# Side-chain replacements in an antibody Fv modelled against antitoxin PezA

The target was PezA, an antitoxin from Eubacteriales; the sequence used may represent a single domain. Its site comprised helical segments and loops near the N-terminus, together with residues further along the chain, and mixed charged, polar and hydrophobic side chains.

Target sequence: MKERLKKLRKTLDLTQQEFADKLKVPRNTIGGYEVGKSNPSDAAVNNICNIFNVNEEWLRTGNGEMFIELTRDEQIEHFVGDALKSEDDSFKKKFISMLAALDESDWEVLQKMVELLQQNKKD

Starting Fv: VH: QVQLVQSGAEVKKPGASVKVSCKASGYTFTDSKLNWVRQATGQGLEWMGGMNPEDGETGYAQKFQGRVTMTTNTAISTAYMELSSLRSEDTAVYYCVRKLDYLERGILSLFLDPWGQGTLVTVSS VL: QSVLTQPPSASGTPGQRVTISCSGSSSNIGKYPVSWYQQLPGTAPKLLIYSNNKRPSGVPDRFSGSKSGTSASLAIGGLQSEDEADYYCAASDARRPSIFVFGGGTRLTVL

Here is the predicted structure of the unmutated complex.
């Protein structure tokens, strides 16, 4: 694992300090992982993979591609999940909560409004 | 205020070497990579390579492999780029620049800020 | 030849909106965010846009960036005479890890 973790950081072109900052851990923690003084916990591996979109099987075993590719649906899920972890007064969280309260008739009105705006823009 | 201050202009003969210095201030020198980028007169920007002051690791553009050496003296927050076997086409302004990162939604952006003022290296017979 | 393709020149009049394109491939712009640099005559380049569309402090909001697929665009609204400069796009490239590739540059003239 230590060699793949170092390869990941170097592929990202980050210093140990920059890599640690994104993971919100001390630099010494990353240094220890890369020389094999300590092994990342399952939670640490999950954090690395979530923050940098890393394929967990690759990081643990070397099998597969280093990075995962997110589909459009997966990108939407990621965005919503991150927004829900925000403070309750976050504008993103409030906006998503508003969207979740809309029914199908509300969505039809929004769609028609967008269509009308696009028709006016073309004129 | 983050600054990168480079050594002064150089005039060299073909076949010589040049070593340009870049003194960093306003940030922890080992926290970020430094890059070197050159620009011949009236031409575009050309990435030469980068150097991690934290561990001394370098990566050079293939065009410069074997002619360029990038080093640091961390005690004085100074980076160096040495280019050997100079030719007239090496006449250019050489910039040092800090490479930064920004992470959003699992997508990492790398970019260059700030730039040093540039060092003109002229290679003529 | 530059890895990223930009038109060699662009022009506009004061107050106009001008766009500068940057075309790459799946290994660079298709995979990594774009940054843009402004180089005024006789000066070092200056960061203008990072992460496709973000402005550092001190860059006016009339500068904006976007990316779609393997192409990126810099837009300059309300064109001013001081915007006459060379503009470069740049990105990381997965074909050779840790390399950084530039466009060939676009010289913007304000008429």
């Amino acid at each position: 694992m230590k060699e793949r973790l170092k390869k990941l950081r170097k592929t990202l072109d980050l210093t140990q300090q920059e890599f640690a900052d994104k993971l919100k851990v001390p630099r010494n923690t990353i240094g220890g992982y890369e020389v094999g003084k300590s092994n990342p916990s399952d939670a640490a591996v999950n954090n690395i993979c979530n923050i940098f979109n890393v394929n967990e099987e690759w990081l643990r075993t070397g099998n597969g591609e280093m990075f995962i590719e997110l589909t459009r649906d997966e990108q939407i899920e990621h965005f919503v999940g991150d927004a829900l972890k925000s403070e309750d007064d976050s504008f993103k969280k409030k906006f998503i909560s508003m969207l979740a309260a809309l029914d199908e008739s509300d969505w039809e009105v929004l769609q028609k409004m967008v269509e009308l705006l696009q028709q006016n823009k073309k004129d | 205020q983050v600054q990168l201050v480079q050594s002064g202009a150089e005039v060299k003969k073909p076949g010589a070497s040049v070593k340009v210095s870049c003194k960093a201030s306003g940030y922890t020198f080992t926290d970020s990579k430094l890059n070197w980028v050159r620009q011949a007169t009236g031409q575009g920007l050309e990435w030469m390579g980068g150097m991690n002051p934290e561990d001394g690791e370098t990566g050079y553009a293939q065009k410069f492999q074997g002619r360029v050496t990038m080093t640091t003296n961390t005690a004085i927050s100074t980076a160096y780029m040495e280019l050997s076997s100079l030719r007239s086409e090496d006449t250019a302004v050489y910039y040092c620049v800090r490479k930064l990162d920004y992470l959003e939604r699992g997508i990492l952006s790398l970019f260059l800020d700030p730039w040093g003022q540039g060092t003109l290296v002229t290679v003529s017979s | 030849q530059s890895v990223l393709t930009q038109p060699p020149s662009a022009s506009g009049t004061p107050g106009q909106r001008v766009t500068i394109s940057c075309s790459g491939s799946s290994s660079n712009i298709g995979k990594y965010p774009v940054s843009w640099y402004q180089q005024l005559p006789g000066t070092a380049p200056k960061l203008l846009i990072y992460s496709n569309n973000k402005r550092p402090s001190g860059v006016p909001d009339r500068f904006s960036g976007s990316k779609s697929g393997t192409s990126a665009s810099l837009a300059i609204g309300g064109l001013q005479s001081e915007d006459e400069a060379d503009y470069y796009c740049a990105a990381s490239d997965a074909r050779r890890p840790s390399i950084f590739v530039f466009g060939g540059g676009t010289r913007l003239t304000v008429l």

All structures and outcomes were computed rather than measured, so every statement about binding is a prediction from a modelled interface. Binder residues are marked HC (heavy chain) or LC (light chain), and unmarked residues belong to PezA. Numbering is sequential along each chain and follows no antibody scheme.

In the starting model, HC D31 and HC E54 met the T15–Q17 stretch, while HC E54 and HC E57 formed salt bridges with R27 and K10, respectively. HC K33 and HC K99 paired with D13, and CDR-H3 also lay against L12, L14, E18 and K22. A script chose the replacements, and each trial was built on and compared with the best design so far, termed the current lead.

## Trial 1. HC D55H/E57L

With HC D55H/E57L, the modelled interface deteriorated sharply, and the starting design remained the current lead. No reliable pose was obtained. In CDR-H2, HC D55 had only grazed R9 and K10, whereas HC E57 had packed against K10 and formed a salt bridge with it. Removing both carboxylates beside this basic patch was a plausible cause, although their effects were not separated.

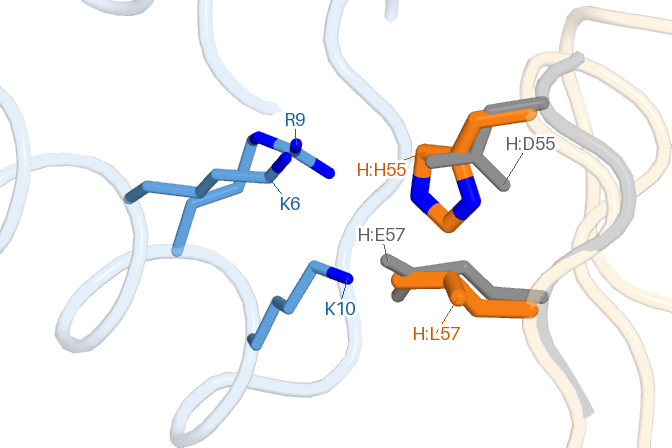
HC D55H/E57L laid onto the earlier pose near K6, R9 and K10, with old side chains in grey, new ones in orange and target residues in blue. Dashes in these pictures mark polar contacts in a single prediction; the description keeps to bonds found in a majority of the models.

## Trial 2. HC D101S/R105G

HC D101S/R105G improved the modelled interface and became the current lead. In CDR-H3, HC D101 had packed against L14 and E18 and formed a salt bridge with K22, but its charge lay close to that of E18. Serine hydrogen-bonded to K22 through both side chain and backbone, presumably keeping a useful link without the repulsion. At HC position 105, arginine packing on F79 gave way to a glycine backbone hydrogen bond with D82. Either replacement could have produced the gain.

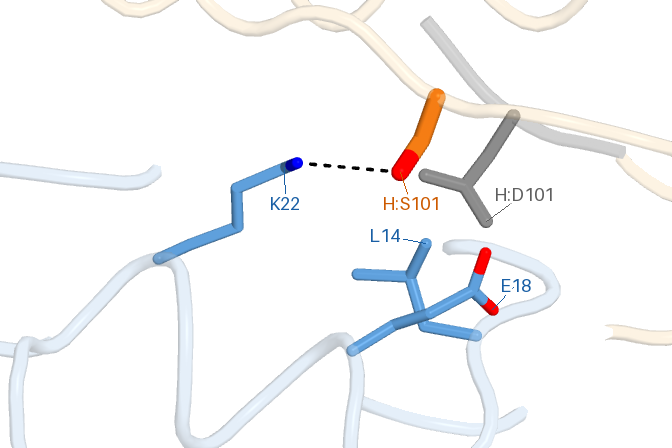
HC D101S beside L14, E18 and K22.

## Trial 3. HC L100Y, LC S98Y

Combining HC L100Y with LC S98Y made the modelled interface deteriorate, and neither was kept. HC L100 in CDR-H3 had brushed E18, and LC S98 in CDR-L3 had brushed D13. Neither tyrosine found a stable partner, and HC S101 lost its backbone hydrogen bond to K22. The added bulk may have disturbed the loops without offering anything in return.

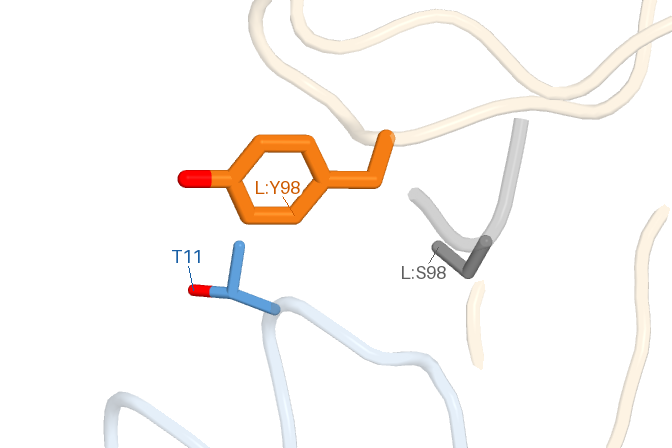
LC S98Y near T11, with the old binder laid onto the new pose.

## Trial 4. HC D55E

After HC D55E, the modelled interface was essentially unchanged, so the current lead stood. The aspartate had no persistent contact in that design. The longer glutamate formed salt bridges with R9 and K10 but also approached the acidic E34, so attraction and repulsion may have cancelled.

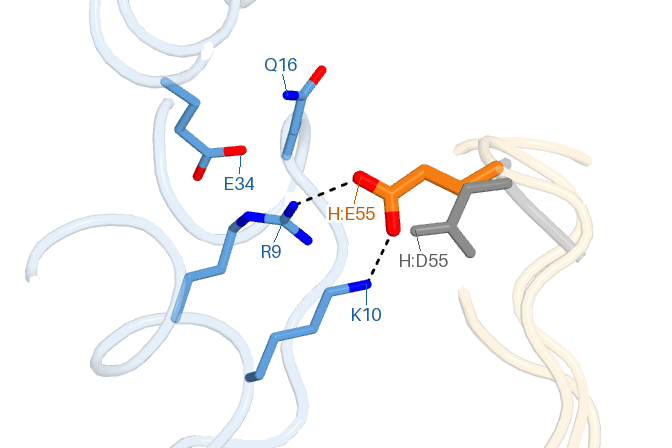
HC D55E with R9, K10, Q16 and E34.

## Trial 5. LC P97R

LC P97R made no appreciable difference to the modelled interface and was not adopted. The CDR-L3 proline had rested against T11, whereas arginine made no lasting contact. Nearby, LC I99 began to pack against D13, possibly offsetting that loss.

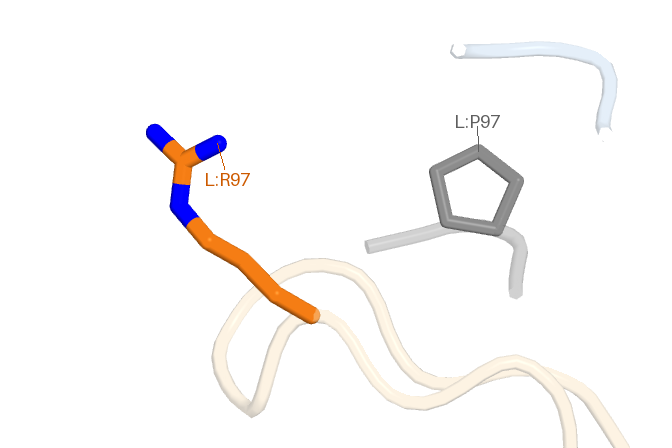
LC P97R, with the old binder laid onto the new pose.

## Trial 6. HC K99R

The replacement HC K99R improved the modelled interface and was carried forward. In CDR-H3, lysine had formed a salt bridge with D13 alone. Arginine kept it, added another with E18 and hydrogen-bonded to the D13 backbone. Its broad guanidinium group can engage several acceptors at once, which probably suited these neighbouring acids. The gain came despite a loss of HC L110 packing against D13.

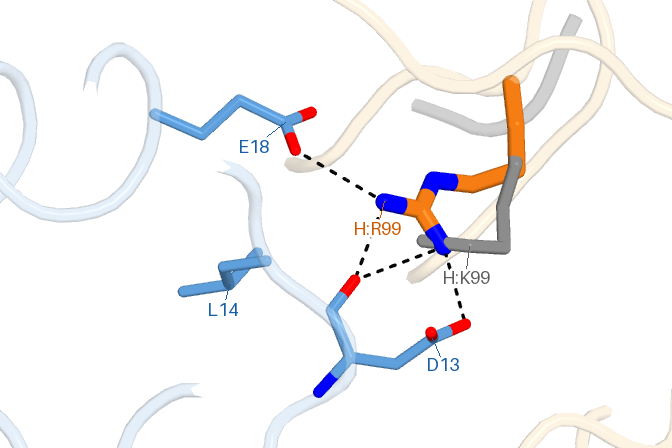
HC K99R with D13, L14 and E18.

## Trial 7. HC S101F/L103P

HC S101F/L103P caused a large deterioration of the modelled interface and was discarded. HC S101 had hydrogen-bonded to E18 and K22, while phenylalanine merely packed against them and L14. HC L103 had lain against K22, I51 and F52; proline instead touched D21 and K22, with a backbone hydrogen bond to the latter. The pose shifted, and HC E54 no longer packed against T15 or R27. The lost serine bonds and the lost hydrophobic contact with I51 and F52 were both credible causes.

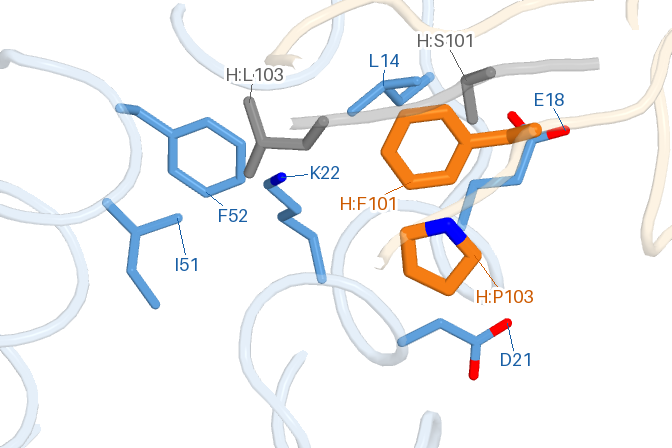
HC S101F/L103P among L14, E18, D21, K22, I51 and F52.

## Trial 8. LC P56A

With LC P56A, the modelled interface held level, and the current lead was retained. Neither proline nor alanine at this CDR-L2 position made steady contact with PezA, consistent with a location outside the interface.

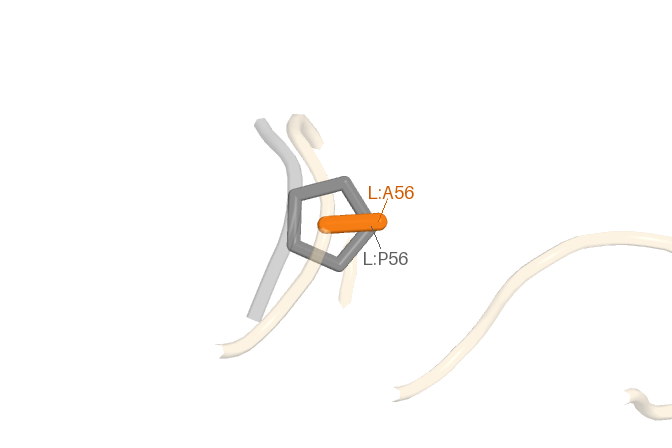
LC P56A, with the old binder laid onto the new pose.

## Trial 9. HC L100Q

HC L100Q left the modelled interface much as it was and was not taken further. Glutamine, like leucine, only skimmed E18. This marginal position apparently accepted either a polar or a hydrophobic side chain of moderate size.

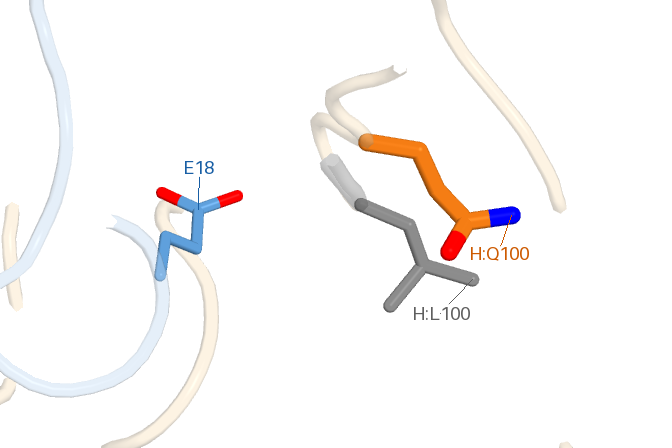
HC L100Q next to E18.

## Trial 10. HC E57Y/L103D

On introduction of HC E57Y/L103D, the modelled interface deteriorated severely, and the current lead stayed in place. The variant had no dependable pose. Tyrosine could not reproduce the salt bridge between HC E57 and K10, and aspartate put a charge where HC L103 had packed against K22 and the hydrophobic I51 and F52. Both positions had figured in earlier large setbacks, but neither was changed alone.

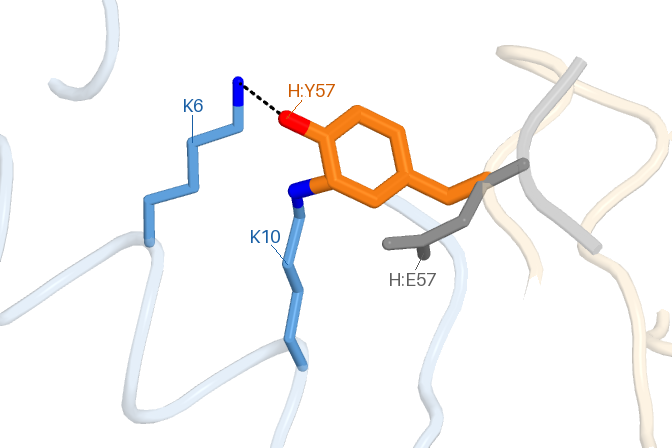
HC E57Y near K6 and K10.

## Trial 11. HC Y102H, LC P97I

HC Y102H together with LC P97I improved the modelled interface, giving a new current lead. In CDR-H3, histidine touched K22 only lightly, as tyrosine had. LC P97 had no stable contact in the preceding lead, whereas isoleucine packed against L12. LC S98 also settled against D13, while HC E54 lost packing on T15 and R27. The hydrophobic contact with L12 offered a reasonable explanation, but a contribution from the histidine could not be excluded.

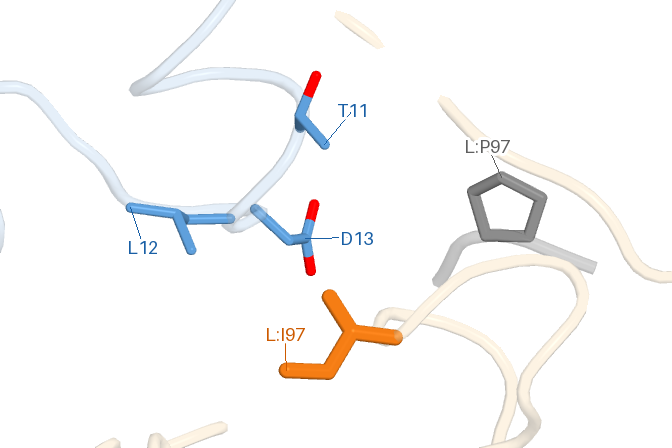
LC P97I beside T11, L12 and D13, with the old binder laid onto the new pose.

## Trial 12. HC D31Y

HC D31Y had little effect on the modelled interface and was not retained. In CDR-H1, both residues packed against Q17 and formed a backbone hydrogen bond to T15. That bond did not require a particular side chain, which probably explained the tolerance.

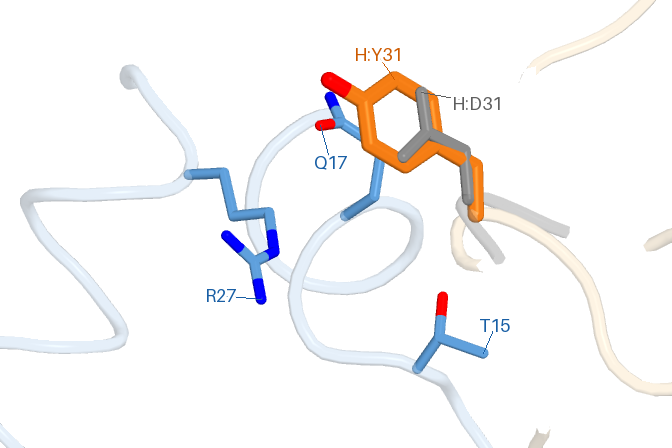
HC D31Y with T15, Q17 and R27.

## Trial 13. HC L110V

Following HC L110V, the modelled interface deteriorated markedly, so leucine was kept. This CDR-H3 residue had made only glancing contact with D13; valine made no steady contact, and LC I97 gained packing against D13. These small changes did not explain so large an effect. The leucine may have supported the shape of the loop.

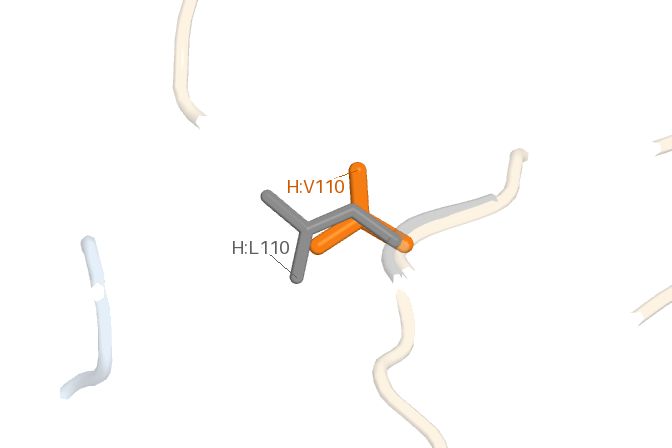
HC L110V, with the old binder laid onto the new pose.

## Trial 14. HC L108W, LC S98E

The pair HC L108W and LC S98E led to a steep deterioration of the modelled interface and was rejected. No credible pose emerged. HC L108 in CDR-H3 had packed against L12 and L14, where tryptophan may have been too large. LC S98 had packed against D13, which a glutamate could have repelled. The trial did not distinguish these possibilities.

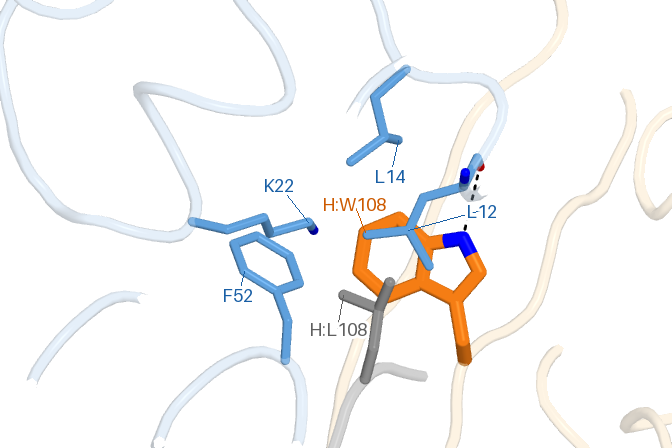
HC L108W with L12, L14, K22 and F52.

## Trial 15. HC L108K

With HC L108K, the modelled interface deteriorated greatly, leaving the current lead unchanged. This single replacement was enough to lose a well-defined pose. Lysine brought a charge to the position that had packed against L12 and L14. Taken with the tryptophan variant, this suggested a need for a hydrophobic side chain of about leucine's size.

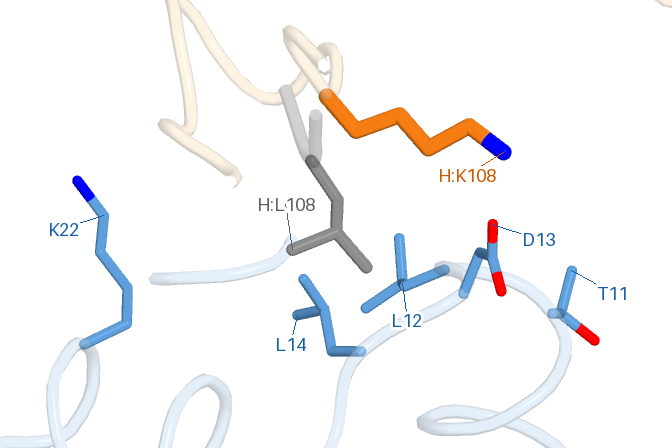
HC L108K among T11, L12, D13, L14 and K22.

## Trial 16. HC D31L/E54T

Under HC D31L/E54T, the modelled interface deteriorated drastically, and the pair was set aside. The binder could not be placed with confidence. HC D31 had contacted T15 and Q17. HC E54 had packed against Q16, hydrogen-bonded to its backbone and formed a salt bridge with R27, which the short, neutral threonine could not replace. Since HC position 31 had tolerated tyrosine, the missing glutamate was the likelier cause, although it was not tested alone.

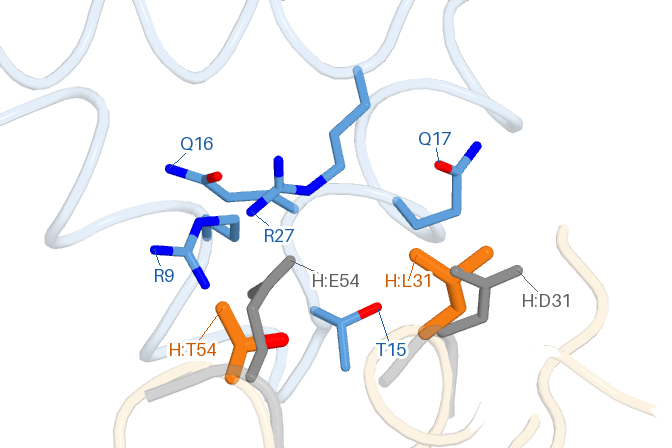
HC D31L/E54T laid onto the earlier pose near R9, T15, Q16, Q17 and R27.

## Trial 17. HC K33Y

HC K33Y made the modelled interface deteriorate and was not kept. The CDR-H1 lysine had packed against D13 and formed a salt bridge with it. Tyrosine packed more broadly, across D13, L14 and T15, while HC E54 regained contact with T15 and LC R96 met D13. However, HC R99 also lost its salt bridge to D13, and the acidic HC E57 came close to that aspartate. The extra packing apparently did not compensate for the poorer charge pairing.

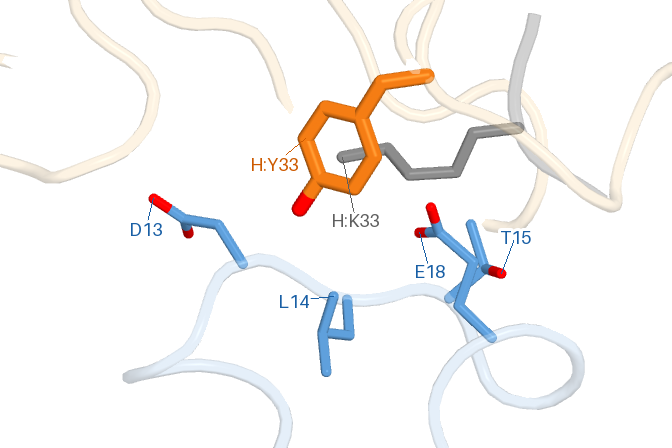
HC K33Y with D13, L14, T15 and E18.

## Final design

The best design came from trial 11 and carried HC K99R/D101S/Y102H/R105G and LC P97I. Its modelled interface was greatly improved over the starting one and was predicted with confidence.

Final Fv: VH: QVQLVQSGAEVKKPGASVKVSCKASGYTFTDSKLNWVRQATGQGLEWMGGMNPEDGETGYAQKFQGRVTMTTNTAISTAYMELSSLRSEDTAVYYCVRRLSHLEGGILSLFLDPWGQGTLVTVSS VL: QSVLTQPPSASGTPGQRVTISCSGSSSNIGKYPVSWYQQLPGTAPKLLIYSNNKRPSGVPDRFSGSKSGTSASLAIGGLQSEDEADYYCAASDARRISIFVFGGGTRLTVL

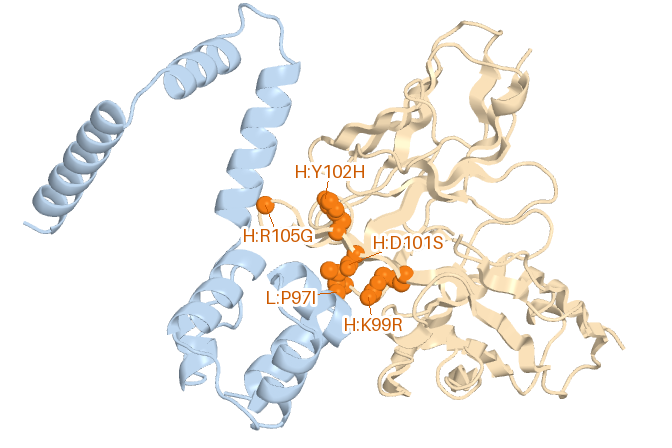
The final complex, with PezA in pale blue, the binder in pale orange and side chains that differ from the start as orange spheres.

## What the predictions favoured

The predictions favoured positive charge around D13, with lysine at HC position 33 and arginine at HC position 99, where it also reached E18. They favoured leucine at HC position 108 against L12 and L14, and at HC position 110 despite its minimal target contact. Each of these preferences rested on a single replacement.

Paired replacements gave less certain support for glutamates at HC positions 54 and 57, facing R27 and K10, and for a small, neutral hydrogen-bonding residue at HC position 101 between E18 and K22. The same caution applied to aliphatic side chains at HC position 103, against I51 and F52, and LC position 97, against L12, and to a small residue at LC position 98 beside D13.

The changes to avoid were removing the acids that faced K10 and R27, placing charge or excess bulk against the hydrophobic patches, shortening HC L110, and trading the salt bridges to D13 for aromatic packing. Additional contacts alone did not ensure stronger predicted binding, particularly when they brought like charges together.